The starting design was an 84-residue minibinder modeled against the Arm DNA-binding domain-containing protein from Pseudomonas. All structures here were computed, and every effect on binding is a prediction drawn from them, not a measurement.

Target sequence: MGTRMPLTALQVKNAAPRERDYGLADGGGLFLWIRAAGGKSWRFRFRLDAKQSHISLGTVDKVTLAQARGGCARFRRRLLRSYYQ

Starting design: MSKKKTKSDVLERFKDSLVELYLEIEKKGVSEEKEDKIILSMIKGQLVGQKLVKYSKDPPEVIAKKLEEIKEETKKEMLEIVNQ

In silico complex, binder last:
């Protein structure tokens, strides 16, 4: 059992902008990115050529938590097969 | 107050548009094999766009036009995958 709790839909809704951009992890490389200017998007974090990289999975307005988790799981499986072999 | 777009704003809009493109194609119903290729195409598009924005000295308007070219290339690639 993991020591980190995944995000709830309420936590996603209630995440407020701060002085700087910040992220809230959901697990498996998925995190919510909250911009200081306001606006929230899903990001998938992974390593590429020994460096951290990320992509956007879309804004919370267009992509639900469930959709982001599904997208992240598919991306993780694909990347493991393609880039870590 | 400000109406000016930053490079960061332009990049984020570009990323959102690629996700929208992927989601619209996904709604049409494609095989899992094709969907995996379309996902990789979307990832490649975002990474190419990120590098363009990182290294470009152009103003945001010019960057936006170049990102539109990447989006069109990505769309064409995805449609080719769908039609195979």
């Amino acid at each position: 059992m993991g020591t980190r709790m995944p995000l709830t839909a309420l936590q996603v809704k209630n995440a407020a902008p701060r002085e700087r951009d910040y992220g809230l992890a959901d697990g498996g490389g998925l995190f919510l990115w909250i911009r200081a200017a306001g606006g929230k998007s899903w990001r998938f974090r992974f390593r590429l050529d020994a460096k951290q990289s990320h992509i956007s999975l879309g804004t919370v307005d267009k992509v639900t938590l469930a959709q982001a988790r599904g997208g992240c799981a598919r991306f993780r499986r694909r990347l493991l097969r393609s880039y870590y072999q | 107050m400000s109406k000016k777009k930053t490079k960061s704003d332009v990049l984020e809009r570009f990323k959102d548009s690629l996700v929208e493109l992927y989601l619209e194609i996904e709604k049409k119903g494609v095989s899992e094999e094709k969907e995996d290729k379309i996902i990789l195409s979307m990832i490649k598009g975002q990474l190419v766009g990120q590098k363009l924005v990182k290294y470009s000295k152009d103003p945001p308007e010019v960057i936006a036009k170049k990102l539109e070219e990447i989006k069109e290339e990505t769309k064409k690639e995805m449609l080719e995958i769908v039609n195979q």

The binder met the target with two helices. On helix 1, V19 packed against target strand residues L57 and G58, and K15 lay on target S56, near the like-charged target R43. Binder D9, E12 and E20 formed salt bridges with target R35, R43 and K62, respectively. On helix 2, I39, M42, I43 and L47 covered a hydrophobic patch around target I55 and F75, Q46 hydrogen-bonded to the backbone of target S56, and E35 and D36 met target R74 and R78.

Swaps are numbered on the binder. Each mutant was made from, and compared with, the baseline, meaning the best design up to that point.

## Mutant 1

E20->D/L23->P/L47->Q was strongly disfavored by the calculation. No reliable binding pose emerged, so the new contacts were unknown. The swaps shortened the acid paired with target K62, put a polar group where L47 had covered target I55, and placed proline within helix 1. Proline disrupts helical hydrogen bonding, making it a plausible but unproven cause.

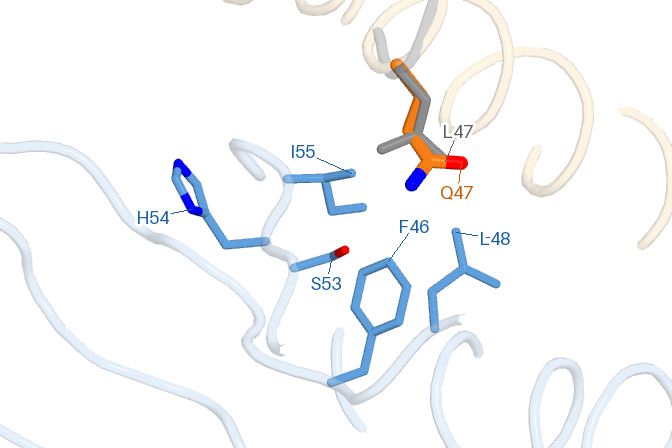
L47->Q overlaid on the earlier pose near target H54 and I55, with the old side chain gray, the new one orange and target residues blue. Dashes in these pictures mark polar contacts in a single prediction; only those that persist from model to model count as bonds in the text.

## Mutant 2

T6->S/S8->E/V48->E was expected to enhance affinity and became the baseline. S8 had only grazed target R35, and none of the new residues held a steady contact, so the interface did not explain the gain. Added negative charge may have suited this arginine-rich target at a distance.

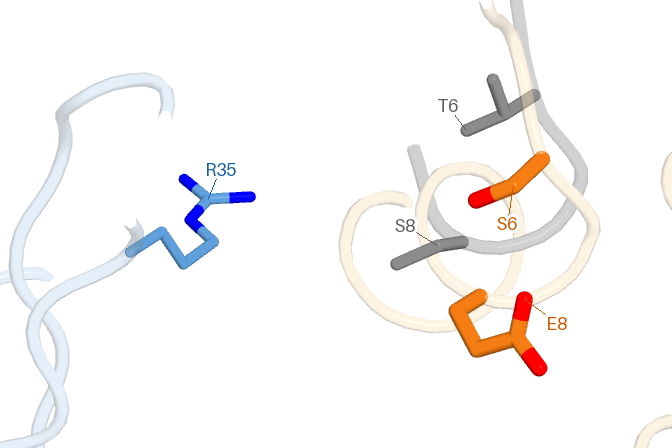
S8->E and T6->S, shown with target R35.

## Mutant 3

Predicted affinity decreased with M42->Y/Q50->N. Like methionine, Y42 packed on target F75, and it added contact with target I55 and a hydrogen bond to the target S56 backbone. N50 kept the bond to the target H54 backbone, and binder E26 gained a salt bridge to target R74. These contacts did not account for the loss, though partly burying a hydroxyl may have carried a cost.

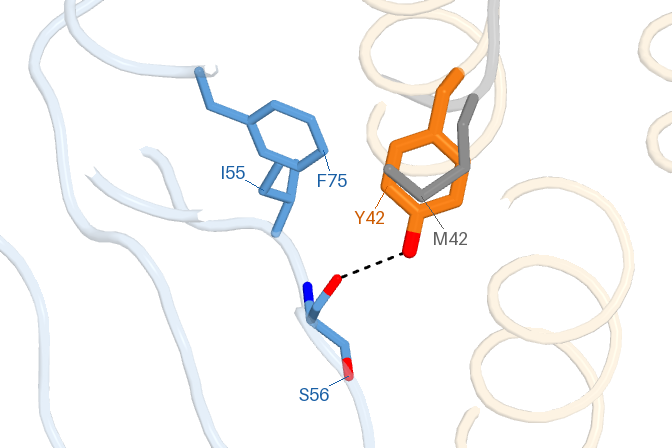
M42->Y beside target I55, S56 and F75.

## Mutant 4

The calculation favored K15->L/M42->F, which became the baseline. L15 still packed on target S56, giving up lysine's hydrogen bond to target H54 but removing a positive charge near target R43. F42 extended the packing from target F75 to I55, as tyrosine had, but without a hydroxyl. Relieved repulsion and better hydrophobic cover could each have contributed.

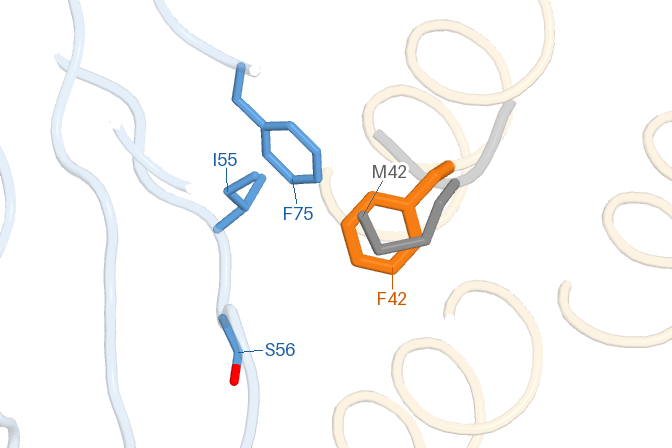
M42->F with target I55, S56 and F75.

## Mutant 5

With L23->Q/I39->A, predicted affinity increased, and both swaps were carried forward. Q23 just brushed target V63, whereas leucine had made no steady contact. A39 lost isoleucine's contact with target R74 but stayed on F75 and R78. Meanwhile, binder Y22 gained a hydrogen bond to target R78, and binder I43 gained packing on target F75. The smaller side chain may have let its neighbors settle closer.

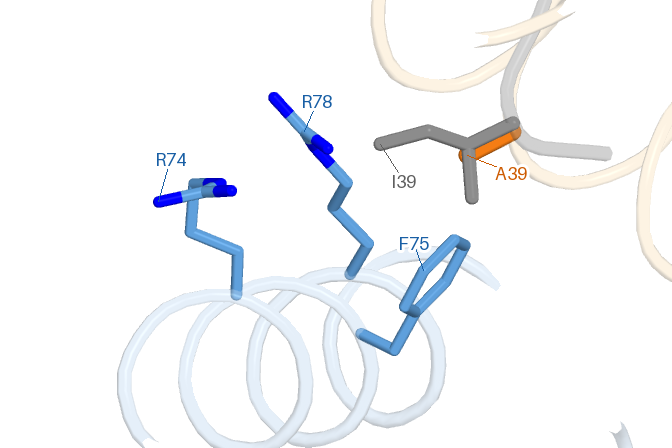
I39->A facing target R74, F75 and R78.

## Mutant 6

D9->G/E12->H/I43->F was expected to reduce affinity sharply. G9 lost the salt bridge to target R35, against which H12 now packed. F43 kept isoleucine's contacts with target I55, F75 and L79 and also reached target F46. Elsewhere, binder D16 lost its salt bridge to target K62, Y22 its bond to target R78, and Q50 its packing on target H54. The bulky ring may have shifted the binder, although removing acids and putting glycine in a helix could also have hurt.

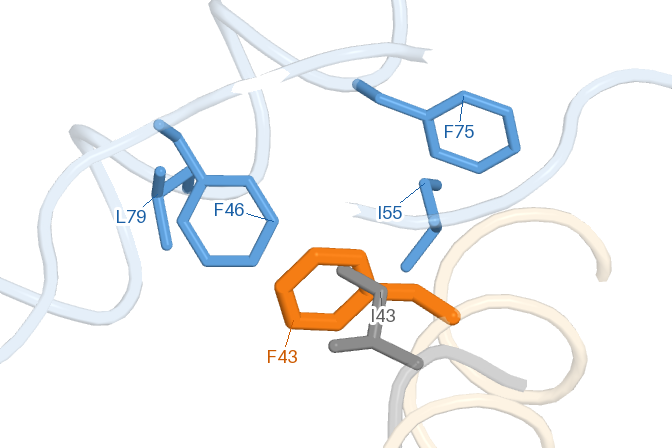
I43->F among target F46, I55, F75 and L79.

## Mutant 7

E12->D/L40->I left predicted affinity about the same, and the baseline stayed. D12 formed a salt bridge with target R35, which glutamate had only skimmed. I40 kept leucine's packing on target S82 and added target Y83. Both swaps preserved the side chain's chemistry, and the extra contacts brought no evident benefit.

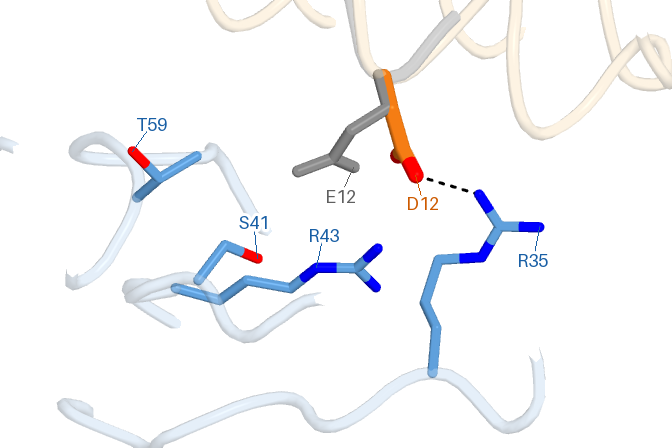
E12->D near target R35, S41, R43 and T59.

## Mutant 8

Predicted affinity decreased steeply for L40->M/I43->L/Q46->F, and the model could not place the binder with confidence. In the baseline, L40 had rested on target S82 and I43 in the hydrophobic patch, while Q46 had bonded to the target S56 backbone. A phenylalanine side chain cannot make that bond, which may have mattered, but its effect was not separated from the reshaping at 40 and 43.

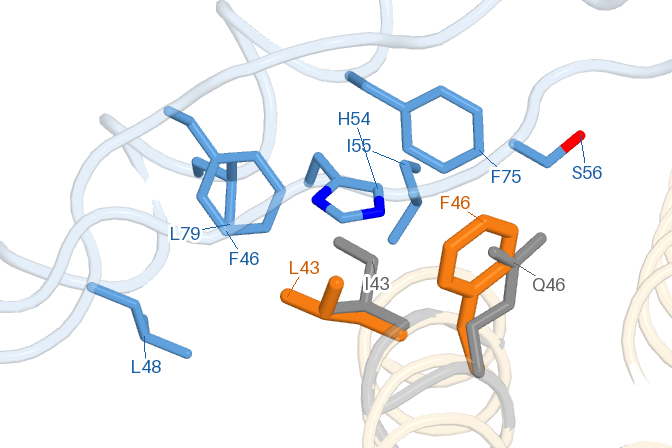
I43->L and Q46->F overlaid on the earlier pose, near target I55, S56, F75 and L79.

## Mutant 9

The calculation disfavored D9->W/L40->H. W9 gave up the salt bridge to target R35 and found no steady partner, although binder E12 took over that pairing. H40 made only glancing contact with target R78 and S82, where leucine had packed on S82. Either the lost acid or the looser packing could have been responsible.

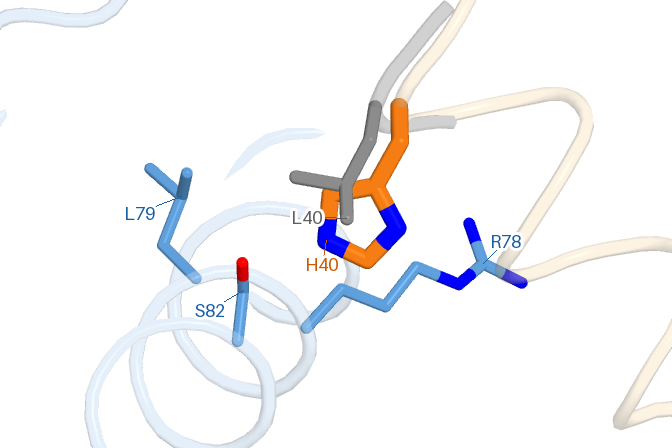
L40->H next to target R78, L79 and S82.

## Mutant 10

E20->I/A39->T/L47->E was expected to reduce affinity. I20 could not keep the salt bridge to target K62. T39 stayed on target F75 and R78 and added a hydrogen bond to R78, while E47 bonded to target S53, which leucine had only grazed. However, binder D36 lost its salt bridge to target R78, and binder I43 shifted from target L79 to F46. The new hydrogen bonds apparently did not make up for the lost charge pairs.

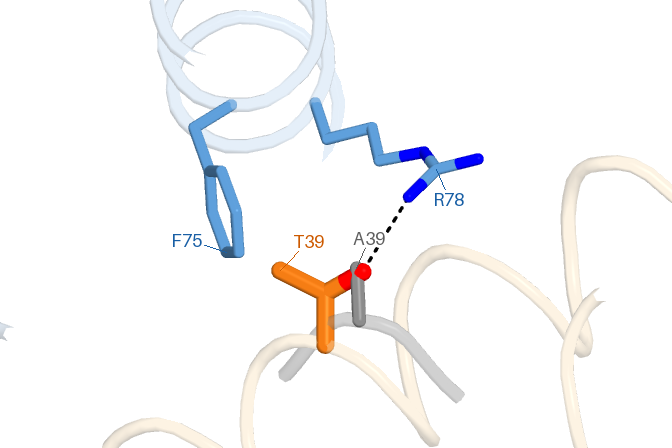
A39->T against target F75 and R78.

## Mutant 11

E12->N/E32->Q/I43->T brought a large decrease in predicted affinity, with no dependable pose. The swaps neutralized E12, which had lain loosely near target R35 and R43, and E32, the partner of target R81. Threonine also put a hydroxyl where I43 had packed on target I55, F75 and L79, probably a poor match for such nonpolar neighbors.

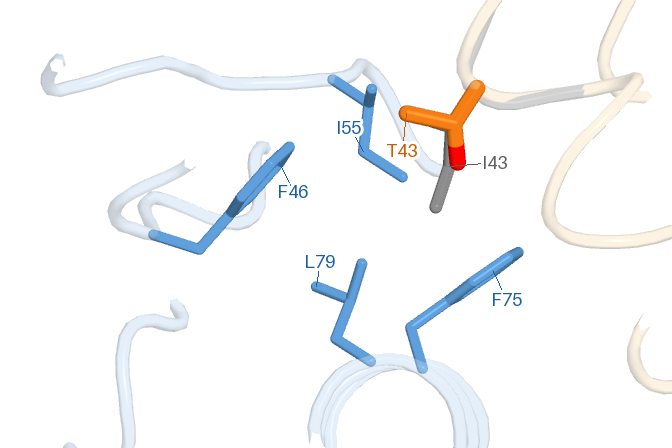
I43->T overlaid on the earlier pose, with target F46, I55, F75 and L79.

## Mutant 12

L15->M/I43->A was disfavored by the calculation. M15 kept the contact with target S56 and added target I55, but A43 lost target F75 and scarcely reached I55 and L79. Binder L47 now packed on target I55, and binder K54 came near the like-charged target K51. Alanine probably left the patch underfilled, with its neighbors compensating only in part.

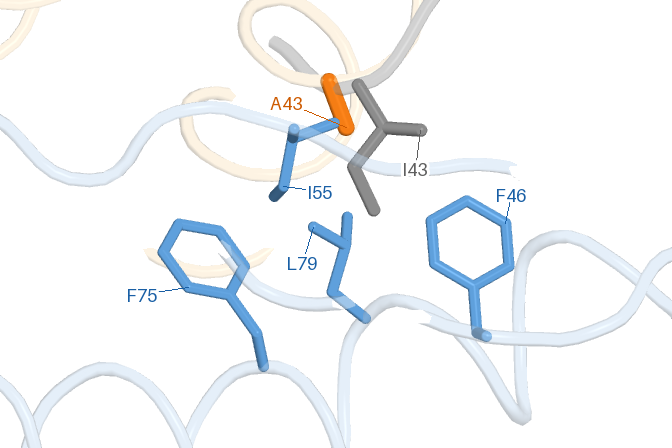
I43->A opposite target F46, I55, F75 and L79.

## Mutant 13

A39->Y/F42->T was expected to reduce affinity greatly. Both positions lost target F75: Y39 packed only on target R78, and T42 had no steady contact. Binder Y22 lost its hold on target F75 and R78, and the bridge from binder D16 to target K62 broke, though binder D36 gained one to target R74. Adding bulk at 39 while removing it at 42 seemed to dismantle the cluster around target F75.

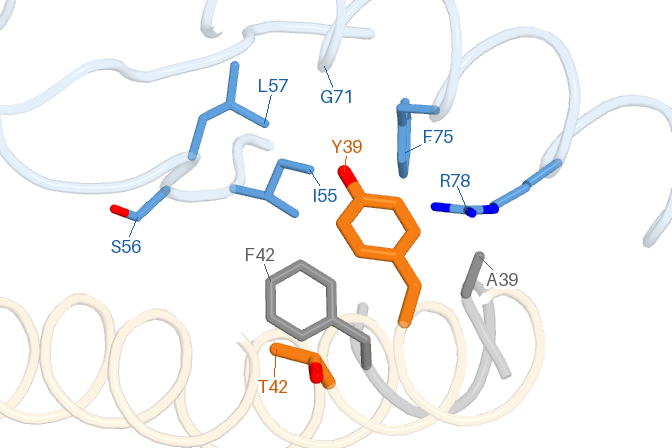
A39->Y and F42->T, with target residues including I55, F75 and R78.

## Mutant 14

The calculation heavily disfavored L15->K/Q23->E and gave no trustworthy pose. Lysine replaced the leucine on target S56, presumably restoring the repulsion with target R43, while glutamate added a charge where Q23 had brushed target V63. Earlier baselines had docked with K15, so that reversal alone did not clearly explain so large a loss.

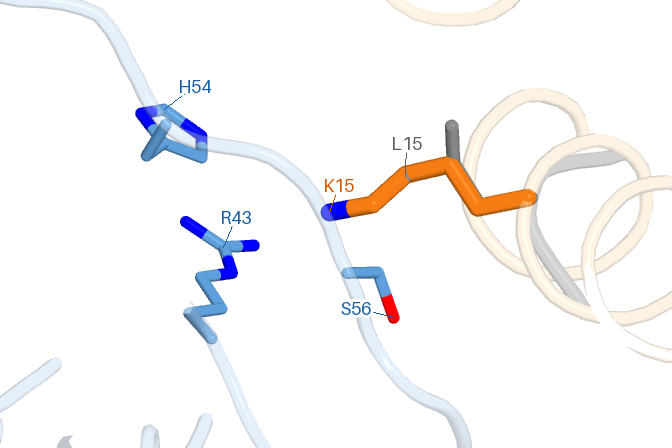
L15->K overlaid on the earlier pose, near target R43, H54 and S56.

## Mutant 15

For E26->W/I43->E, predicted affinity decreased markedly, and the binding pose was unresolved. Tryptophan removed the acid that had bridged to target R74 and R78. Glutamate put a charge where I43 had met target I55, F75 and L79, and burying a charge without a partner is usually costly. Either swap could have sufficed.

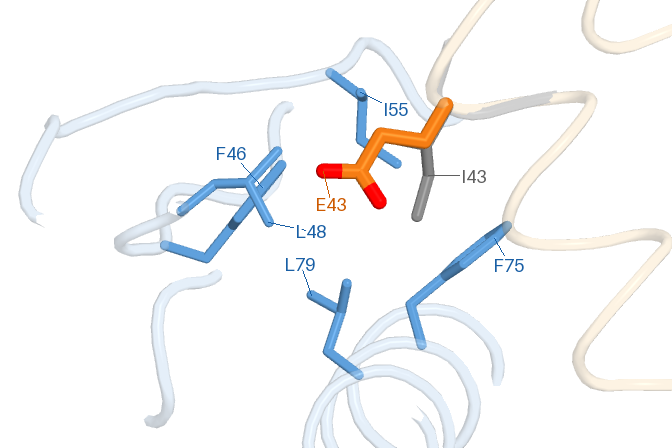
I43->E overlaid on the earlier pose, with target F46, I55, F75 and L79.

## Mutant 16

V19->N/E32->Q/A39->E was expected to reduce affinity by a wide margin. N19 stayed on target L57 and bonded to the target S56 backbone but lost valine's packing on target G58. Q32 lost the salt bridge to target R81, while E39 gained one to target R74 and still packed on F75 and R78. The new polar bonds may not have repaid the cost of shedding water at two formerly nonpolar positions.

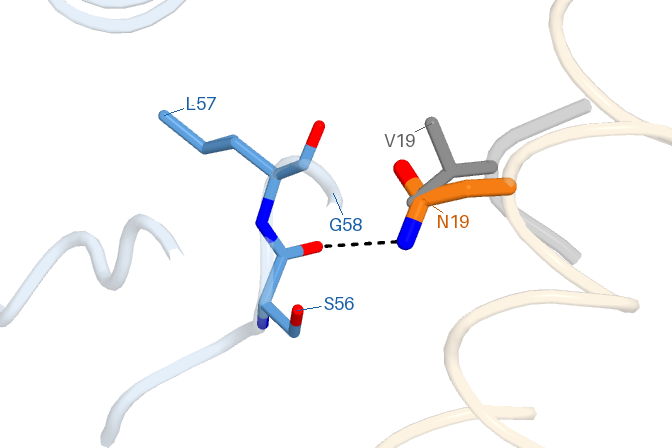
V19->N along target S56, L57 and G58.

## Mutant 17

V19->T/L47->S was strongly disfavored by the calculation. Like asparagine, T19 bonded to the target S56 backbone and kept target L57 but lost G58. S47 gave up leucine's light contacts with target L48, S53 and H54. Binder D16 and Q50 gained hydrogen bonds to target S56 and H54, but binder L15 left target S56, and binder D16 and D36 lost their salt bridges to target K62 and R78. Threonine is close to valine in size, suggesting that polarity was unwelcome at 19, though S47 may have shared the blame.

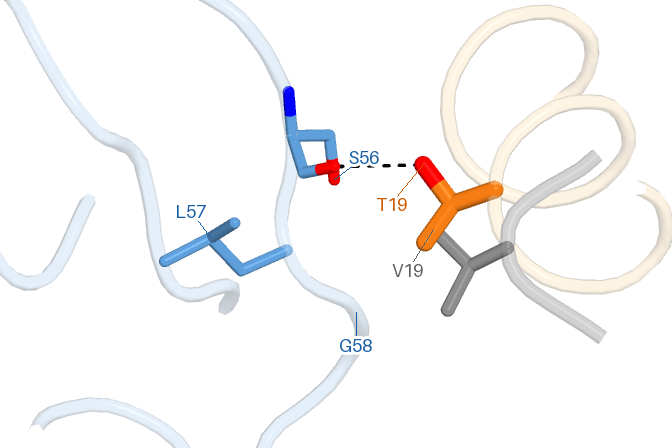
V19->T beside target S56, L57 and G58.

## Mutant 18

E32->K/E35->Q was expected to leave affinity essentially unchanged and was not kept. K32 packed on target R81 despite their like charges, replacing a salt bridge. Q35 exchanged its salt bridge to target R78 for a hydrogen bond, and binder I43 gained contact with target F46. These charge pairs appeared dispensable, which suggested that E32->Q was not the main problem in mutants 11 and 16.

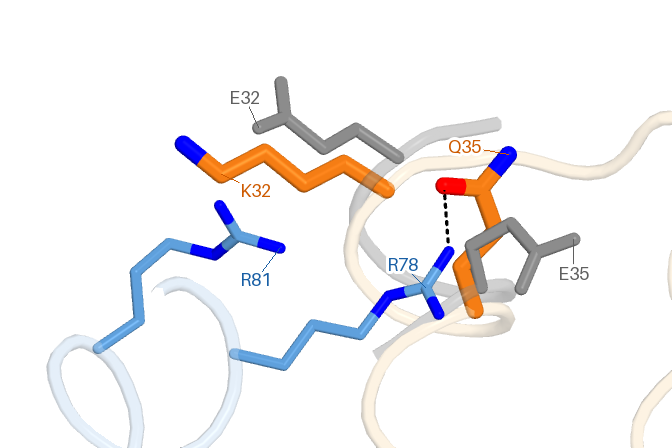
E35->Q and E32->K with target R78 and R81.

## Overall best design

The best design was mutant 5, carrying T6->S/S8->E/K15->L/L23->Q/I39->A/M42->F/V48->E. Its interface was modeled with confidence, and the calculation favored it strongly over the start.

Final design: MSKKKSKEDVLERFLDSLVELYQEIEKKGVSEEKEDKIALSFIKGQLEGQKLVKYSKDPPEVIAKKLEEIKEETKKEMLEIVNQ

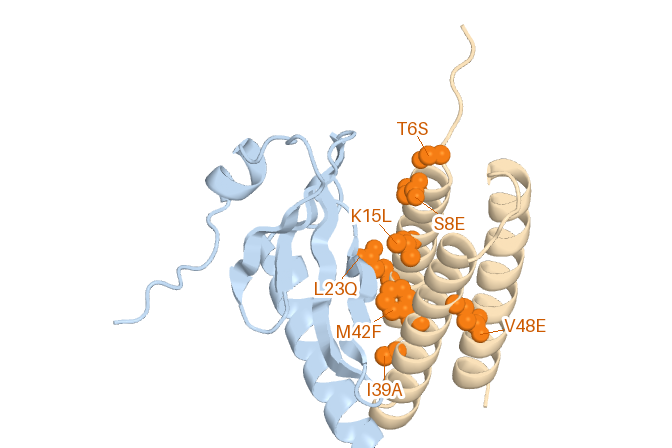
The final complex, with the target pale blue, the binder pale orange and side chains that differ from the start as orange spheres.

## What the predictions favored

Swaps always came in groups, so these preferences are inferred. The predictions favored a closely fitted hydrophobic core on target I55, F75 and L79: isoleucine at binder position 43, phenylalanine at 42 and a small alanine at 39, with Y22 alongside. Every mutant that replaced I43 or enlarged A39 was disfavored. Binder position 40, on target S82, accommodated leucine or isoleucine.

Along the target strand from H54 to G58, the calculation preferred nonpolar binder residues at 15 and 19, with Q46 and Q50 offering hydrogen bonds to the backbone. Around this core, the favored design matched basic target residues with acids: binder D9 with target R35, D16 and E20 with K62, E26 with R74 and R78, and D36 with R78 and R81. The acids at binder positions 32 and 35 mattered little to predicted affinity.

The predictions argued against polar or charged side chains at binder positions 19 and 43, bulk at 39, a positive charge near target R43, and proline or glycine within helix 1. They also gave no support to adding a hydrogen bond at the expense of existing packing.